Designing a nanobody against 4-carboxymuconolactone decarboxylase

A protein surface made of helix ends and short loops poses an awkward chemical problem. Where the residues are small there is little to grip, and where they are charged or polar, a binder must make up for the water it displaces. This run explored such a site on 4-carboxymuconolactone decarboxylase from Rhodobacterales, using a 125-residue nanobody (VHH). All structures and outcomes here were computed, and none was measured.

Target sequence: MSERMKQGMATRRRVLGNAHVDRAEAAKDGFDAPFQEMITEAAWGHVWSRGTITDRERSMLTIALLAGLGNDAELALHVRATANTGASREDVLEALMHVAIYAGVPRANHAIGIAKRTFEEMGAA

Starting nanobody: EVQLLESGGGLVQPGGSLRLSCAASGRPLSNYEVGWFRQAPGKGREFVATINWNGKNTYYGDSVKGRFTISRDNSKNTAYLQMNSLRAEDTAVYYCAAGGNLGYKYPNENLIHYWGQGTQVTVSS

Folding the sequences together gives this model.
Amino acid sequence: MSERMKQGMATRRRVLGNAHVDRAEAAKDGFDAPFQEMITEAAWGHVWSRGTITDRERSMLTIALLAGLGNDAELALHVRATANTGASREDVLEALMHVAIYAGVPRANHAIGIAKRTFEEMGAA
Amino acid sequence: EVQLLESGGGLVQPGGSLRLSCAASGRPLSNYEVGWFRQAPGKGREFVATINWNGKNTYYGDSVKGRFTISRDNSKNTAYLQMNSLRAEDTAVYYCAAGGNLGYKYPNENLIHYWGQGTQVTVSS
């Protein structure tokens, strides 16, 4: 396992949580393993492991991009990840207000709905 | 920004009770998870309790579990720490804290966004 891959997996677990990563690793098989390894090195090892900005700031950027692109499942995942990255509900709201301006109000309103449901699920656990 | 102001500290006899308040100003506390920490003279800061944004999840340090209750009233922009059965070892400056990752086990102080100034609690005969 490369040093980048080891760093990427550690960062992935820090950001998404061990329970989530354990489920994802258990679901991985020969079909998607090369893709999952590439993403672990690229997203987590090369980008998220950079110390230039905080995990909190990276969460806000990621949430805004996913919301703007309409990636509902990944948006919910990264709203849950704020429990590990330290982004607040206010930080998430600020990111989604940016989405309203630059990607459109209907897209942002939809994303706000997902964030609200996700926060309620986190509070119920 | 959020400004946190603690109140309700003072001198109390062993076995007594106090209720600490943490009043927030600037922006809604309901977008933050709230914690209480304490620091006795010459000691490090100790985790006391956390409560998530909607009040449904609480977590307590072992030394206070069963005696202290954290709560919040988002309509008043205020969080509380009810301290019962106080002991001499509870003597400390108590700090209110707000962040995005306080309502879960093993809160990470590095993810706290705002700290209050502290209120003195003294438990003495």

Residues are numbered sequentially along each chain, without an antibody numbering scheme. Mutations always refer to the nanobody, and each mutant was made from and compared with the baseline, the best design up to that point. The starting nanobody, which had no reliably predicted binding mode, was the first baseline.

1. Y104K + Y114R, both in CDR3, was predicted to be strongly beneficial. The nanobody now took up a defined position, with K104 hydrogen-bonded to the backbone of the target's A83 and R114 making no consistent contact. A lysine's long, flexible side chain is well suited to reaching an exposed carbonyl near a helix end. With no reliable earlier pose to compare, however, the gain could not be assigned to either mutation. Both were carried into the new baseline.

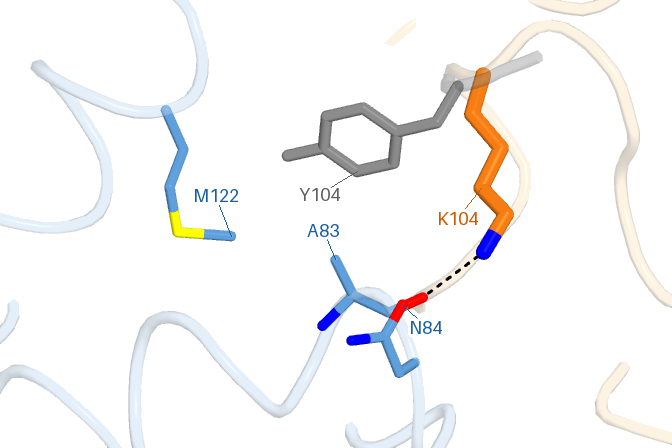
Y104K beside target residues A83, N84 and M122, with the old side chain gray, the new one orange and the target's residues blue, as in all the close-ups. Here and below, any dashes link polar atoms that lie close in one sampled model; the text follows the consensus of the predictions, so the two can differ.

2. The pair S30G in CDR1 and N101H in CDR3 was predicted to be deleterious. Where N101 had only grazed the target's A83 and G86, the larger H101 packed against T82 and A83 and hydrogen-bonded to T82 and the backbone of T82, A83 and A87. The binder's N57 also gained a bond to the target's G123 backbone. But the backbone bond from S30 to the target's R89 disappeared, as did the neighboring N31's main-chain bond to R89 and the packing of W53 on the target's F119. Glycine may have loosened CDR1 enough to outweigh the new contacts, though the two mutations were not separated. The baseline was kept.

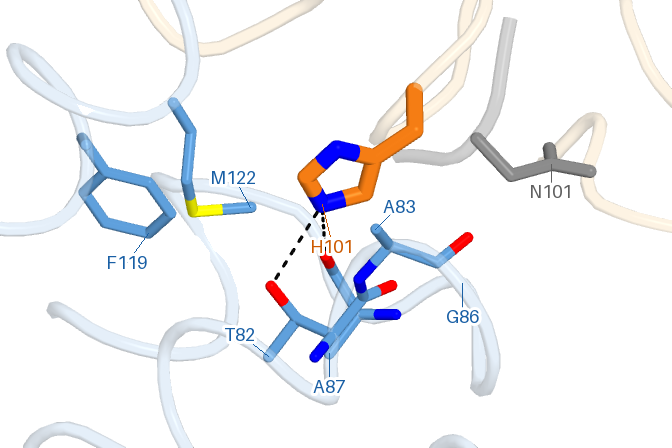
N101H with target residues T82, A83, G86, A87, F119 and M122.

3. For P28T in CDR1 with N57Q in CDR2, the predicted effect was strongly deleterious. No dependable pose remained. In the baseline, P28 had only brushed the target's E90, and N57 had been just as lightly engaged with M122 and G123, so lost contacts hardly explained the result. Proline restricts the backbone, and removing it may have changed the shape of CDR1, but that was only an inference. Neither mutation was kept.

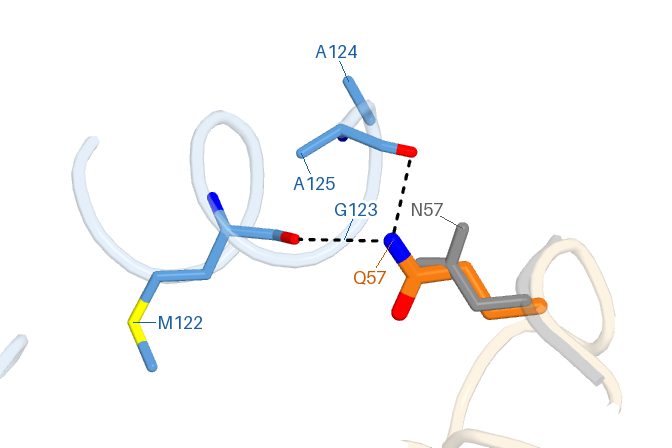
N57Q near target residues M122, G123, A124 and A125.

4. K56S in CDR2, together with G100R + L111M in CDR3, was predicted to be strongly deleterious, leaving the nanobody without a clear binding mode. K56 had made only glancing contact with the target's G123, and L111 had packed on G86. G100 had lain close to the target's T82, A83 and G86 to S88, where there was probably little room for an arginine. Crowding was a plausible cause, though any of the three mutations could have contributed. The baseline stood.

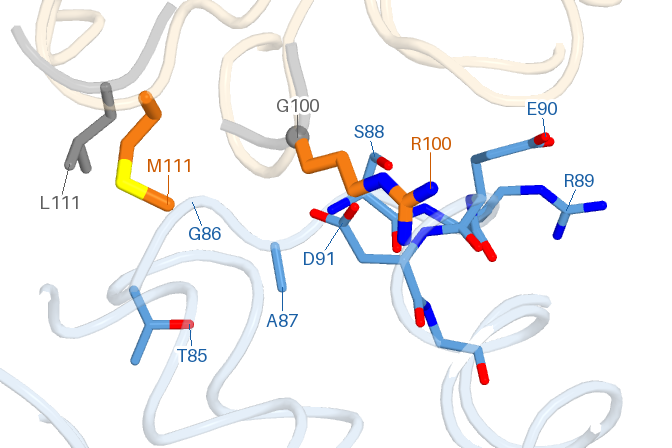
G100R and L111M, laid onto the baseline's pose, with the target's stretch from T85 to V92.

5. Three CDR1 mutations, R27K + S30G + Y32V, were together predicted to be strongly deleterious, and no reliable complex emerged. R27 had packed on the target's E90 and formed a salt bridge with it, S30 had bonded through its backbone to R89, and Y32 had packed on S88 and E90. Lysine keeps the charge but lacks arginine's flat, forked hydrogen-bonding group, and valine cannot cover the area of an aromatic ring. The loop's hold on this stretch was probably weakened at several points at once. The mutant was discarded.

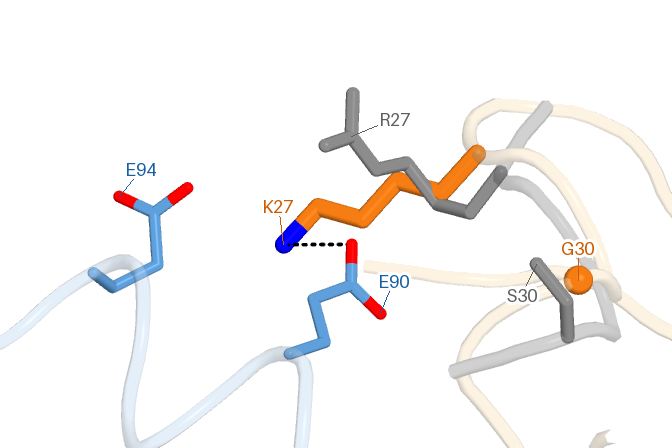
R27K and S30G with the target's E90 and E94.

6. Y32F in CDR1 plus G99A + G100S in CDR3 was predicted to be strongly deleterious. The pose became uncertain even though each change was chemically small. Phenylalanine retained the ring that had packed on the target's S88 and E90, giving up only the hydroxyl. G99 had skimmed S88, while G100 had lain along that same target loop. The glycines may have allowed a close approach or a backbone turn that other residues could not, although the hydroxyl could also have mattered. The baseline did not change.

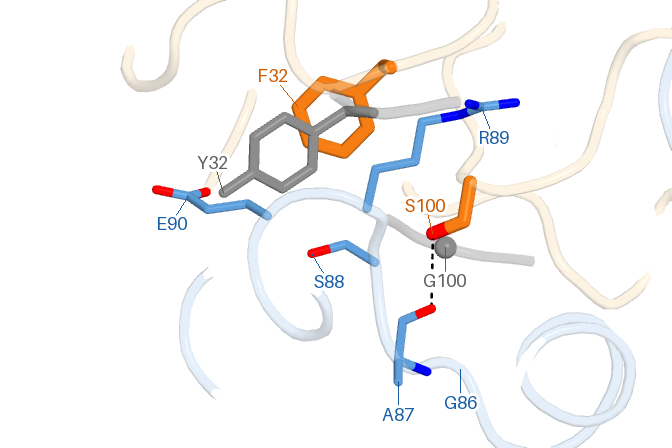
G100S and Y32F beside target residues G86 to E90.

7. E33A in CDR1 combined with N57Q in CDR2 was predicted to be beneficial. Position 33 had no steady contact before or after. Q57, one methylene longer than the asparagine that had barely reached the target, hydrogen-bonded to the backbone of M122 and A124 and packed on G123. An amide suits this tail, whose small residues leave the main chain accessible. The binder also gained a salt bridge from E1 to the target's R56, a hydrogen bond from Y32 to E90 and packing of W53 on M122. It lost the bonds from S30 to R89 and from K104 to A83, along with W53's packing on E120. Since N57Q had also been in mutant 3, its effect had to be read alongside its partner mutation. Both mutations entered the baseline.

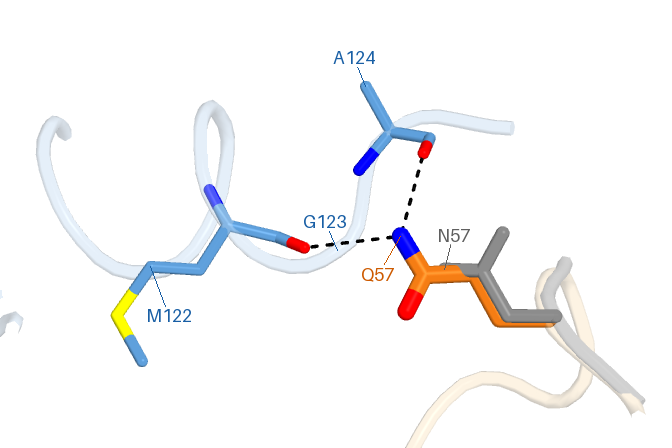
N57Q with target residues M122, G123 and A124.

8. N31I + N52L + L111D, one mutation in each CDR, was predicted to be strongly deleterious. No convincing pose was found. N31 had bonded to the target's R89 both main chain to main chain and through its side chain, while packing on R89 and E90, and isoleucine has no polar side-chain group to offer. N52 had lightly touched the target's G123. L111 had packed on N84 and G86, where an aspartate would put a charge in place of a nonpolar contact. The blame could not be divided, and none was kept.

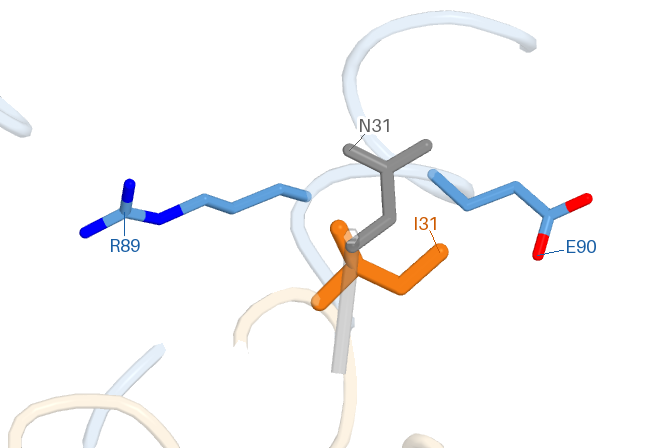
N31I beside the target's R89 and E90.

9. A strongly deleterious effect was predicted for N31P in CDR1 with L111V in CDR3, which also left the complex poorly defined. Proline lacks both the side-chain amide and the backbone NH of asparagine, so it was ill equipped to reproduce N31's bonding to the target's R89. Valine remained nonpolar but may have been too short to reach N84 and G86 as leucine had. The baseline was retained.

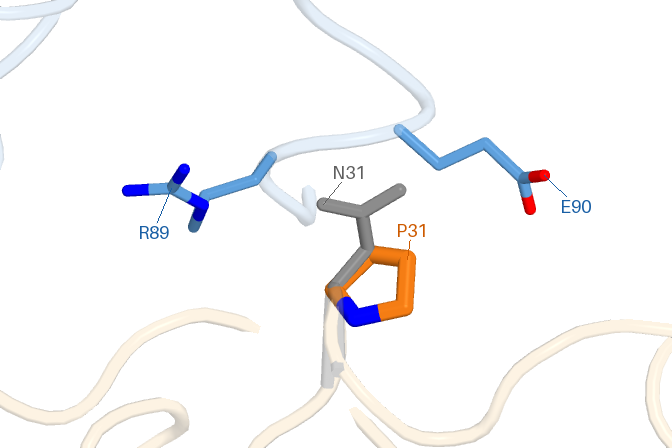
N31P beside the target's R89 and E90.

10. K104Y + Y106R, both in CDR3, was predicted to be deleterious. In this baseline K104 had no steady contact, whereas the restored tyrosine packed on the target's A83 and hydrogen-bonded to its backbone. Position 106 had no consistent contact as either residue. The contacts therefore did not explain the decline, and an effect on the loop's own conformation was one possibility. The pair was dropped.

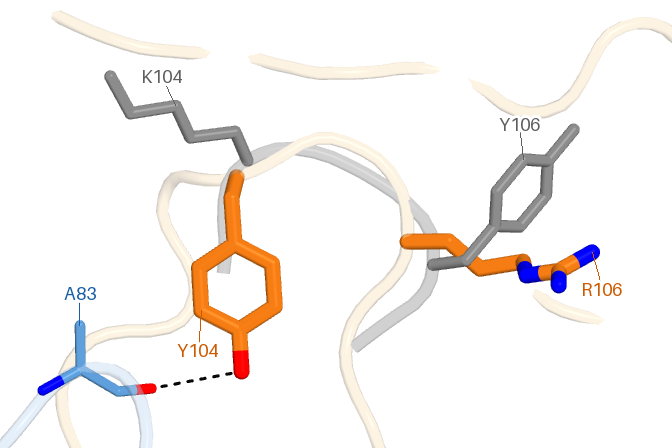
K104Y and Y106R with the target's A83.

11. Reverting two positions, Q57N + K104Y, was predicted to be strongly deleterious. The shorter N57 bonded to the backbone of the target's A125, giving up glutamine's bonds to M122 and A124 and its packing on G123. Y104 merely grazed N84. The binder's W53 also came away from M122 and G123, and the salt bridge from E1 to the target's R56 was lost. This suggested a looser hold of CDR2 on the tail, although the tyrosine may have shared responsibility. The baseline stayed.

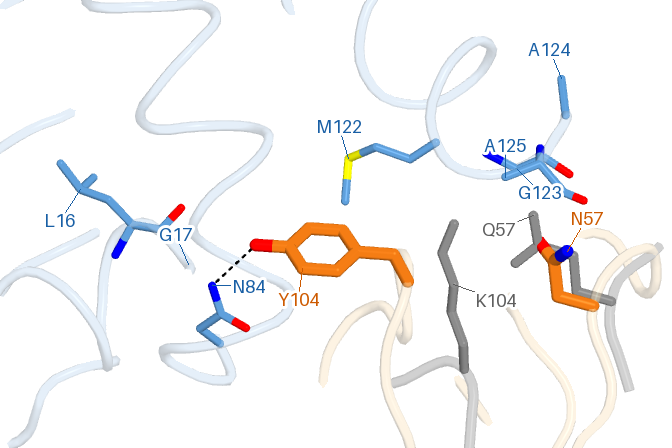
Q57N and K104Y with target residues including N84 and M122 to A125.

12. With W53S in CDR2 and G100E in CDR3, the mutant was predicted to be strongly deleterious and had no trustworthy pose. W53 had spread across the target's R89, F119, M122 and G123, linking two parts of the site with a broad ring that serine could not replace. Glutamate put bulk and charge where G100 had sat close to G86, A87 and S88, and not far from the target's acidic D91. Either change might have sufficed, and neither was adopted.

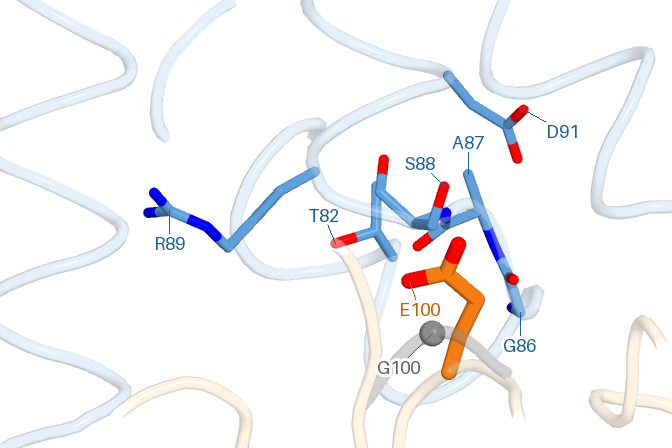
G100E, laid onto the baseline's pose, with target residues T82, G86 to R89 and D91.

13. Q57N in CDR2 plus H113A in CDR3 was predicted to be strongly deleterious. Here too the binding mode could not be placed with confidence. Besides shortening the side chain that had bonded to the target's M122 and A124, the pair removed a histidine that had packed on R56 and S88 and hydrogen-bonded to the G86 backbone. Alanine supplies neither the ring nor its polar nitrogens, so two separate parts of the interface were probably weakened together. The baseline was unchanged.

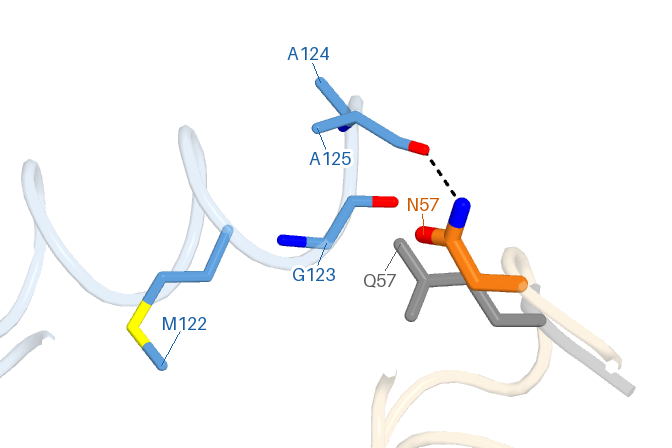
Q57N with target residues M122 to A125.

14. The CDR3 trio N101H + L102G + R114Y was predicted to be strongly beneficial. N101 had only skirted the target's A83, A87 and M122. H101 hydrogen-bonded to T82 and packed on A83, R89, F119 and M122, its ring suiting a recess with one polar partner and largely nonpolar walls. Positions 102 and 114 had no steady contacts before or after, though glycine may have helped the loop adjust. The binder's W53 shifted from M122 and G123 toward E120, K56 gained packing on A125, and E1 lost its salt bridge. Histidine was the most visible change but was not isolated. In mutant 2, alongside S30G and in an earlier baseline, it had not brought a net gain. All three mutations were carried forward.

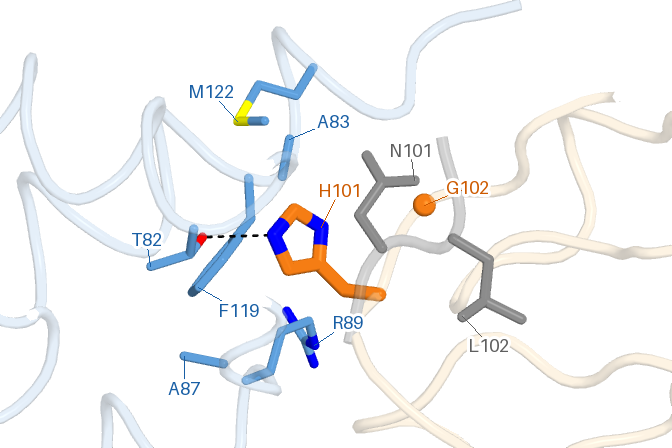
N101H and L102G with target residues T82, A83, A87, R89, F119 and M122.

15. N31L in CDR1 with H101N in CDR3 was predicted to be strongly deleterious. L31 preserved the main-chain bond to the target's R89 and the packing on E90, but lost the side-chain bond and packing on R89. N101 still bonded to T82 but no longer packed on A83, R89, F119 or M122. Farther off, N52 lost a bond to the target's G123 backbone, and K56 left A125. Each mutated position thus kept a hydrogen bond, which suggested that the surrounding side-chain fit mattered as well. The baseline was kept.

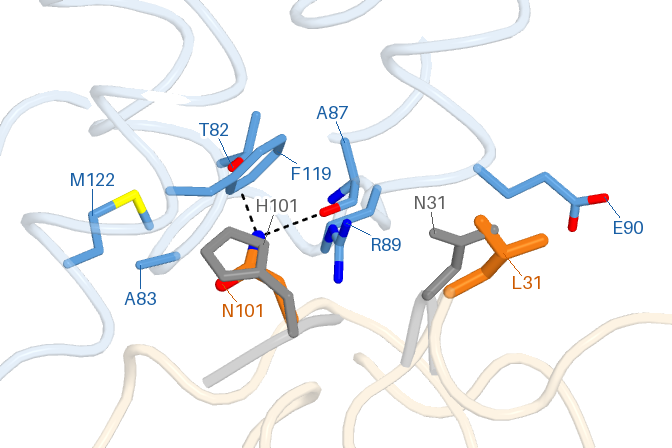
H101N and N31L with target residues T82, A83, A87, R89, E90, F119 and M122.

The best design overall was mutant 14, with a confidently modelled interface and a large predicted improvement over the start. It carried E33A + N57Q + N101H + L102G + Y104K, position 114 having returned to tyrosine.

Final nanobody: EVQLLESGGGLVQPGGSLRLSCAASGRPLSNYAVGWFRQAPGKGREFVATINWNGKQTYYGDSVKGRFTISRDNSKNTAYLQMNSLRAEDTAVYYCAAGGHGGKKYPNENLIHYWGQGTQVTVSS

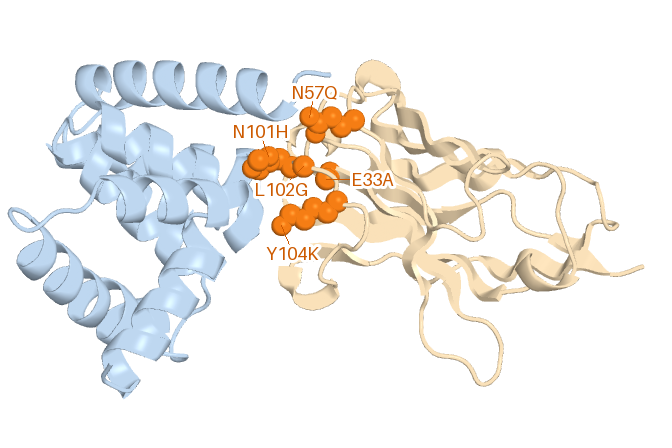
The whole final complex, with the target pale blue, the nanobody pale orange and side chains that differ from the start shown as orange spheres.

Taken together, the predictions favored a binder that combined hydrogen bonds to exposed target backbone with well-placed rings. Because mutations always came in groups, the preferences at single positions remained inferences. In CDR1, the favored arrangement had arginine at 27 and tyrosine at 32 holding the target's E90, with serine at 30 and asparagine at 31 bonding to R89. In CDR2, it had a large aromatic at 53, packed on the target's R89, F119 and E120, and amides along the tail: N52 and N54 bonded to the G123 backbone, and the longer Q57 reached M122 and A124. In CDR3, it had histidine at 101 in the recess between the target's T82 and F119, lysine at 104 bonded to the A83 backbone, leucine at 111 against G86, and histidine at 113 engaging R56, G86 and S88.

The predictions disfavored mutants that put a side chain on the binder's G100, made N31 nonpolar, replaced P28 or L111, introduced glycine at 30, shortened Q57, or removed the rings at 32, 53, 101 or 113. New contacts at one position were not enough to make a mutant favorable, and the preferred designs held the target's loop and its tail at the same time.